# Editing an antibody Fv against ribonuclease P protein component 1

The target is archaeal ribonuclease P protein component 1: MITADNIVSHEFIGLHTEIIQSTNPQVVGLNGRIINETKSMFSINTEKGVKSIAKSTNSWKFSIGGKEIVIAGSKITKRPFDRIGGKA

The starting Fv, with its heavy (H:) and light (L:) chains each numbered sequentially, is: VH: QVQLVQSGAEVKKPGSSVKVSCKASGGGFSIVIFSWVRQAPGQGLEYLGEVVLLLGYTNYNKKFKGRVTITADKSTSTAYMELSSLRSEDTAVYYCARTAHGRDTSDDGLHYWGQGTMVTVSS VL: DVVMTQSPLSLPVTLGQPASISCRSSQSLLNKYGNNKLNWFQQRPGQSPRRLIYKASNRTSGVPDRFSGSGSGTDFTLKISRVEAEDVGVYYCMQSLQDPYTFGQGTKLEIK

Folding the sequences together gives this model.
Amino acid sequence: MITADNIVSHEFIGLHTEIIQSTNPQVVGLNGRIINETKSMFSINTEKGVKSIAKSTNSWKFSIGGKEIVIAGSKITKRPFDRIGGKA
Amino acid sequence: QVQLVQSGAEVKKPGSSVKVSCKASGGGFSIVIFSWVRQAPGQGLEYLGEVVLLLGYTNYNKKFKGRVTITADKSTSTAYMELSSLRSEDTAVYYCARTAHGRDTSDDGLHYWGQGTMVTVSS
Amino acid sequence: DVVMTQSPLSLPVTLGQPASISCRSSQSLLNKYGNNKLNWFQQRPGQSPRRLIYKASNRTSGVPDRFSGSGSGTDFTLKISRVEAEDVGVYYCMQSLQDPYTFGQGTKLEIK
């Protein structure tokens, strides 16, 4: 359950990301800043507008603390609350 | 301000394992990187590895891969480093360090440092 | 691994005088975004390291402006414009371009 205390804990919002591998070749190279997140989707602000993209079918590159990290989308399909260990 | 407080000094026998904790306090919880660095007596600094809090993603210095395990527990805001098969040359002060905030800056990490944990390996 | 070489390894300095420490990497530290992934740390006697500089020239919050970093590619310099007694300690450069991150050998700054 998302509460007022954990709504600001959407840990991927604000990160820049790029799709580096996908089951859909047309989205490889799509990049931008994540502006919203659900269990299964990222909303990404790209040069060509906001795109809603499934997490699990893609490998995602993130820039975190000056480091580029590649994560399989299947490993980040939990809701933000579930990922941050919400015990509420 | 973030504070990193590490567990106390340890004396270990060769062949055993040690697990050092690093508890973060202060600041909001977000995506961060915890790093571990050691310093043998009178020597320089040596990087062991890190954990990125995206599902426990880790990178290890190959020199220590296979003997070092780095984890974090979000519920207690604590990072851990475990070093196995200890040898006398593992005698060192072990430091944890952390990024300021992964989201807001292009910071290179190791911004906050713990006080260090002396690990002595002797028979 | 990227090899980081510091010079000098020992640096006696008169109070109030400038100090300069050199760091050379075995390969360029310039990343694809135009940032040099070079950091400087200070370790005072008996204390944990403290980051002074990141990305070659950016001062960490709370670090006095008498500390400055410069350089690009493979050659980097840390400067202290006027050395104070509290600056005694060992200074390390570290590259953060490639895993594993690697440190220089350290430069021990002393007041003579």

All structures and changes in binding described here are computed predictions, not laboratory measurements.

## H:Asn59→Glu/H:Ser106→Tyr

What follows from adding an acid to CDR-H2 and an aromatic ring to CDR-H3?

Result: The candidate is a poorer predicted binder than the starting design, which remains the current lead. H:Asn59 only grazes target Lys67, and H:Ser106 has no consistent partner. The edited Fv cannot be placed reliably on the target, and neither edit can be blamed individually.

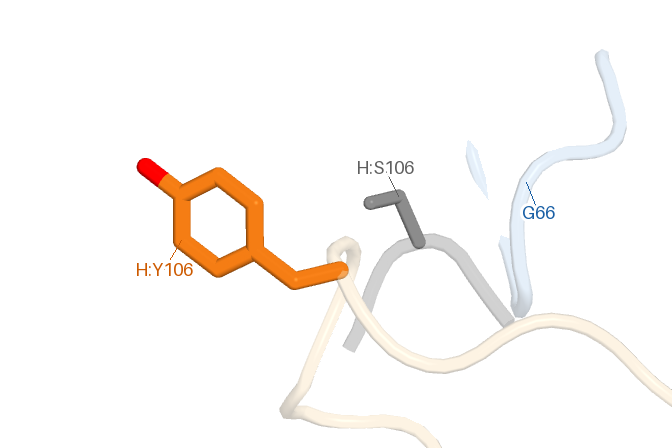
H:Ser106→Tyr near target Gly66, with the old side chain gray, the new one orange and the target blue. Each close-up shows one of several predicted models, with close polar atoms joined by dashes; the description keeps to bonds found in a majority of the models.

## L:Tyr101→Ser

How does a small polar side chain compare with this CDR-L3 tyrosine?

Result: By the model, binding is less likely, so tyrosine stays. It only brushes target Lys67, yet with serine no dependable binding arrangement emerges. The ring may support the surrounding loops, since so faint a contact hardly explains the loss.

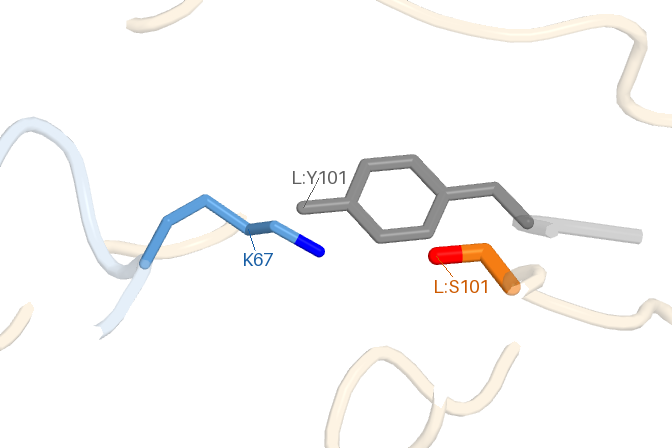
L:Tyr101→Ser beside target Lys67.

## H:Ile31→Trp

What does a larger side chain do in CDR-H1?

Result: Predicted binding is about the same, and the edit is dropped. Isoleucine rests against target Glu11, Phe12 and Ile64. Tryptophan keeps these contacts, reaches target Leu15 and hydrogen-bonds to the Glu11 backbone. The site apparently accommodates bulk without rewarding it.

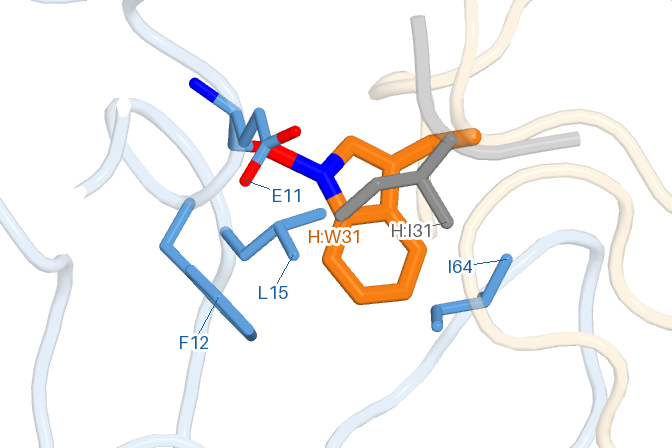
H:Ile31→Trp among target Glu11, Phe12, Leu15 and Ile64.

## H:Asp108→Gly

What happens when this CDR-H3 acid loses its side chain?

Result: The model finds binding about as likely, and the current lead stands. Aspartate skims target Gly65 and Gly66, while glycine skims only Gly65. The carboxylate seems to contribute little.

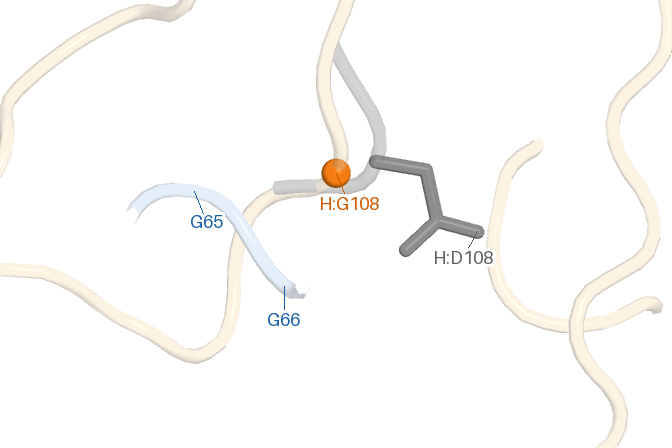
H:Asp108→Gly near target Gly65 and Gly66.

## H:Gly102→Ser/H:Asp107→Ser

How do serines fare at these CDR-H3 positions?

Result: This is a comparable predicted binder, and neither edit is kept. H:Ser102, like the glycine, makes only marginal contact. Position H:107 loses its backbone hydrogen bond with target Gly66, while H:Leu54 gains contact with target Ile84. These changes may offset each other.

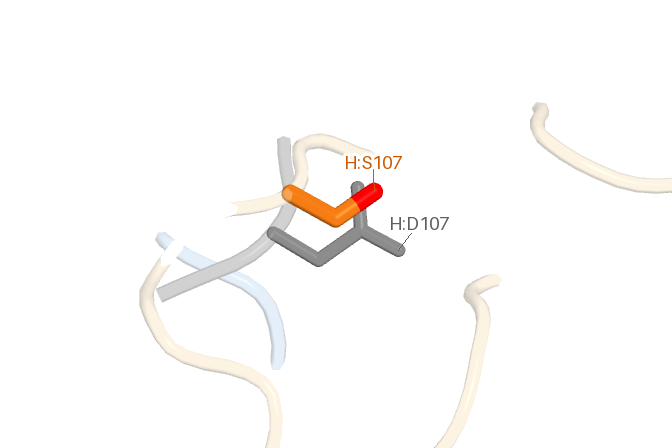
H:Asp107→Ser, with no target residue near enough to draw.

## L:Lys37→Glu

What does reversing this CDR-L1 charge do?

Result: The candidate is less likely to bind, by the model, and is set aside. Lysine donates a hydrogen bond to the backbone of target Gly66. Glutamate cannot do so and would repel a carbonyl oxygen, which may be why the model settles on no convincing complex.

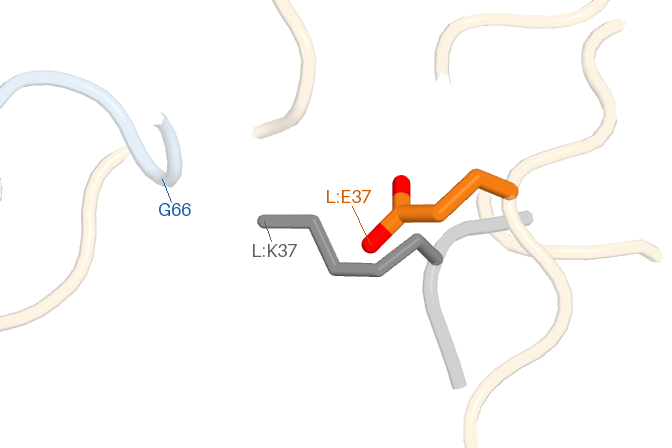
L:Lys37→Glu beside target Gly66.

## H:Ser106→Asp/L:Asp99→Arg

What if CDR-H3 gains an acid while CDR-L3 trades one for arginine?

Result: A poorer predicted binder emerges, leaving the current lead unchanged. L:Asp99 forms a salt bridge with target Lys67, whereas H:Ser106 has no lasting contact. The candidate's placement is uncertain. Repulsion between arginine and that lysine is a plausible cause, though the edits are not tested separately.

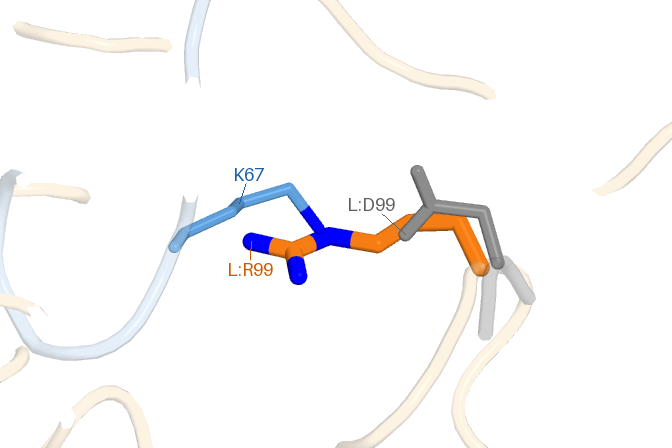
L:Asp99→Arg near target Lys67, with the candidate overlaid on the earlier design's pose.

## H:Ile31→Thr

How does a smaller, more polar residue do at this CDR-H1 position?

Result: The model rates binding as more likely, and the candidate becomes the current lead. Threonine lies against target Leu15 instead of Glu11, Phe12 and Ile64, and H:Val52 takes up the Ile64 contact. Since tryptophan adds contacts without benefit, a compact residue may help by letting its neighbors settle.

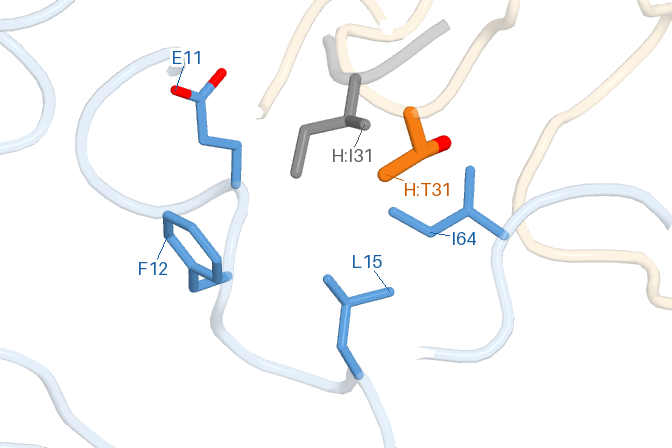
H:Ile31→Thr among target Glu11, Phe12, Leu15 and Ile64.

## L:Tyr101→Phe

What happens if the CDR-L3 tyrosine loses just its hydroxyl?

Result: Predicted binding hardly moves, and tyrosine is retained. In the current lead it hydrogen-bonds to target Lys67, which phenylalanine only grazes. Taken with the earlier serine result, this suggests that the ring matters more than the hydroxyl.

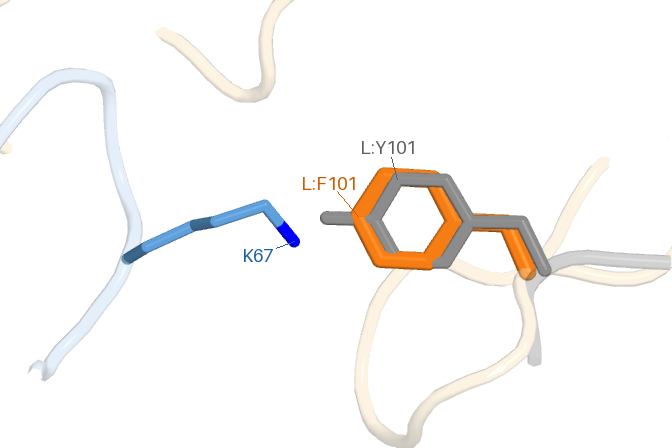
L:Tyr101→Phe beside target Lys67.

## H:Ser30→Gly/H:Thr105→Asp

What comes of trimming a CDR-H1 side chain and adding an acid to CDR-H3?

Result: The candidate is about as likely to bind, by the model, and is not adopted. Glycine gives up serine's hydrogen bond and close packing with target Glu11. Aspartate loses threonine's faint contacts with target Ser63, Gly65 and Gly66. Neither set of contacts appears essential here.

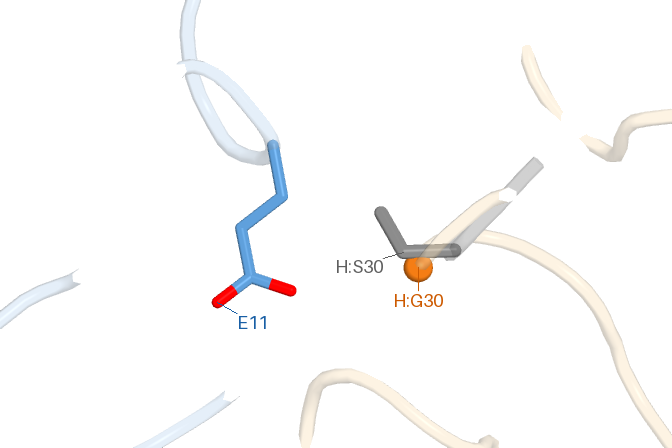
H:Ser30→Gly beside target Glu11.

## L:Lys32→His

How does histidine compare with lysine at this CDR-L1 site?

Result: It makes a better predicted binder, now the current lead. Lysine forms a salt bridge with target Glu68 but also sits near the like-charged target Lys61. Histidine, mostly neutral, scarcely reaches either, so relief of repulsion may outweigh the lost bridge.

The Fv also shifts, which could contribute. H:Leu55, H:Thr99 and H:Arg103 now meet target Phe62, Gly65 and Gly14, respectively. H:Thr31 leaves target Leu15, and H:Val52 leaves target Ile64 and Ile69.

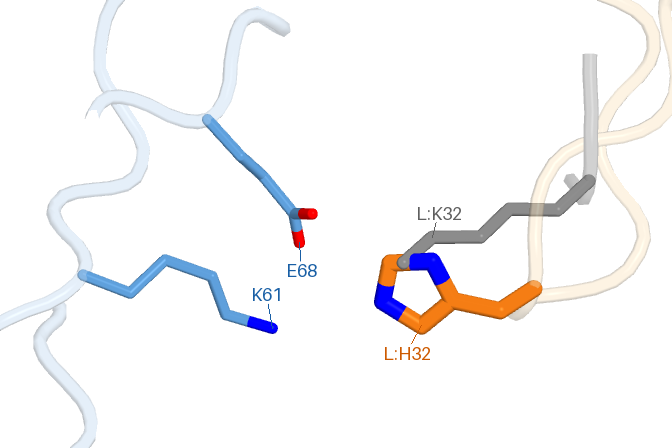
L:Lys32→His near target Lys61 and Glu68.

## H:Gly102→Arg

What does a long, positive side chain do in place of this CDR-H3 glycine?

Result: The prediction is essentially unchanged, so glycine stays. Its glancing contacts with target Leu15, Ser63, Ile64 and Gly65 give way to a hydrogen bond from arginine to the target Ile13 backbone. However, the Fv moves and H:Arg103 loses its packing against target Gly14, perhaps canceling any gain.

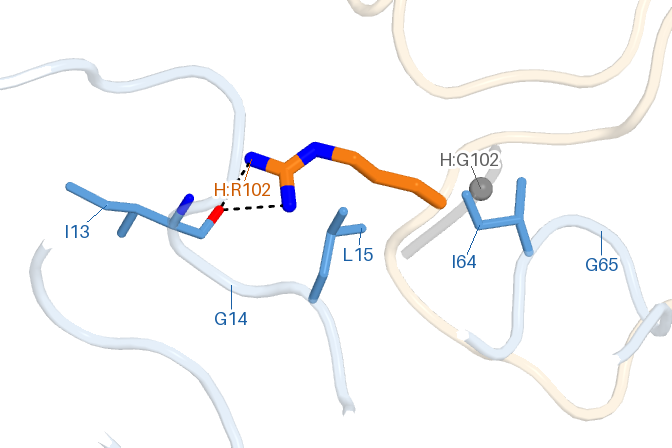
H:Gly102→Arg among target Ile13, Gly14, Leu15, Ile64 and Gly65.

## H:Ile33→Leu/H:Leu53→His

What follows from reshaping a hydrophobic residue in CDR-H1 and placing histidine in CDR-H2?

Result: Binding becomes more likely, by the model, and both edits enter the current lead. H:Leu33 keeps isoleucine's packing against target Lys67 but not Ile64. H:His53 brushes target Arg83, whereas leucine has no stable partner. Elsewhere, H:Thr31 regains target Leu15 and L:Tyr101 closes against target Lys67. The benefit may lie in this wider fit, and it cannot be assigned to either edit.

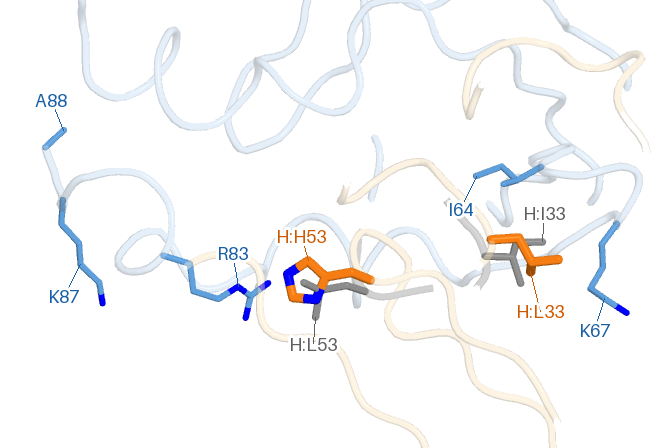
H:Ile33→Leu/H:Leu53→His with target Ile64, Lys67, Arg83, Lys87 and Ala88.

## H:Tyr57→Asn

How does an amide fare in place of this CDR-H2 ring?

Result: The candidate is a far poorer predicted binder and is discarded. Tyrosine lies against target Lys67 and Ile69, while asparagine keeps only Ile69. H:Leu54 and H:Leu55 lose target Phe12 and Phe62, respectively, and H:Ser30 loses its hydrogen bond to target Glu11.

New contacts, from H:Thr31 and H:Leu55 to target Glu11 and from H:Lys74 to target Val8, do not compensate. The ring probably helps seat CDR-H2 on the target's hydrophobic surface.

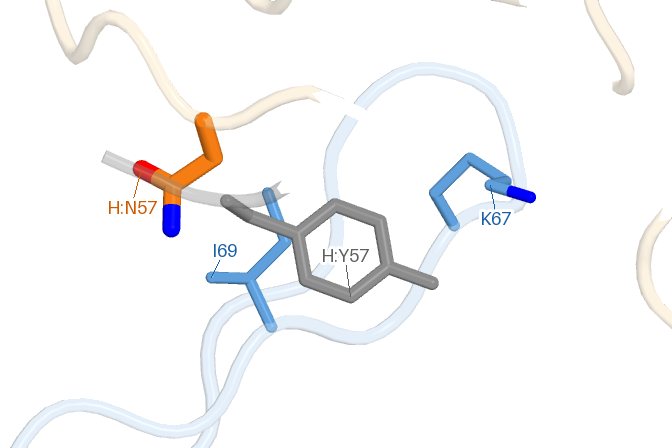
H:Tyr57→Asn beside target Lys67 and Ile69.

## H:Thr99→Ser

What does removing a methyl group from CDR-H3 do?

Result: A better predicted binder takes over as the current lead. Threonine presses against target Gly65, while serine only skims it, and H:Gly109 now forms a backbone-to-backbone hydrogen bond with that glycine. The smaller side chain may make room for this approach. H:Thr31 also gains target Glu11, and L:Tyr101 hydrogen-bonds to target Lys67, although H:Glu50 loses its packing against that lysine.

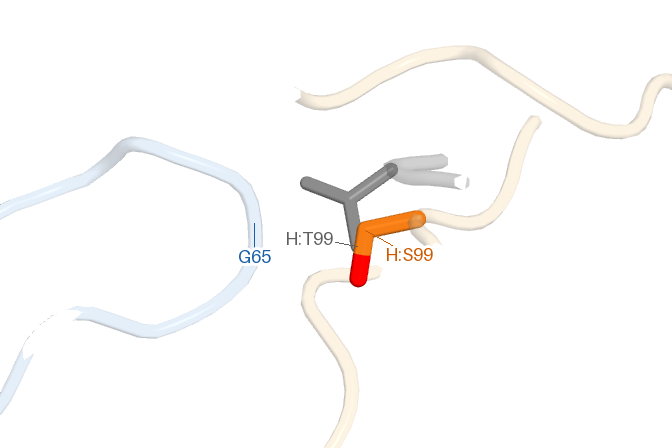
H:Thr99→Ser beside target Gly65.

## H:Ile31→Thr/H:Ile33→Leu/H:Leu53→His/H:Thr99→Ser/L:Lys32→His

These edits make up the best design overall, a far better predicted binder than the start, with a confidently modelled interface.

Its sequence is: VH: QVQLVQSGAEVKKPGSSVKVSCKASGGGFSTVLFSWVRQAPGQGLEYLGEVVHLLGYTNYNKKFKGRVTITADKSTSTAYMELSSLRSEDTAVYYCARSAHGRDTSDDGLHYWGQGTMVTVSS VL: DVVMTQSPLSLPVTLGQPASISCRSSQSLLNHYGNNKLNWFQQRPGQSPRRLIYKASNRTSGVPDRFSGSGSGTDFTLKISRVEAEDVGVYYCMQSLQDPYTFGQGTKLEIK

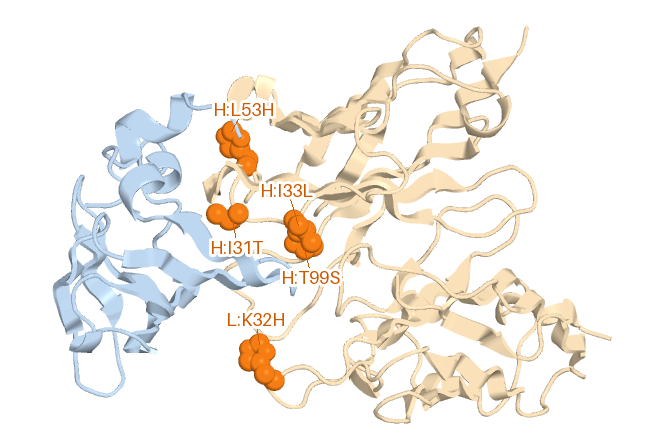
The final complex, with the target pale blue, the binder pale orange and side chains that differ from the start as orange spheres.

## What this target wants from a binder

The predictions favor surrounding target Lys67 with acids and nonpolar surfaces. H:Glu50 and L:Asp99 pair with its charge, while H:Leu33, H:Tyr57 and L:Tyr101 pack against it. Nearby, the hydrophobic H:Val52, H:Leu54 and H:Leu55 cover target Phe12, Phe62, Ile64, Ile69 and Ile71.

The target's Gly65–Gly66 loop offers backbone hydrogen bonds, and the model prefers a donor such as L:Lys37 there, with a small residue at H:99. It also favors compact threonine at H:31 and histidine over lysine at L:32. Further polar contacts join H:Ser30 and H:Lys74 to target Glu11, H:Arg103 and H:Thr105 to target Arg33, and L:Tyr33 to target Lys61 and Glu68.

The predictions argue against replacing the rings at H:57 and L:101 with small polar groups, putting an acid at L:37 and, less certainly, putting a positive charge at L:99. Added bulk at H:31 or H:102 brings new contacts but no expected gain in binding.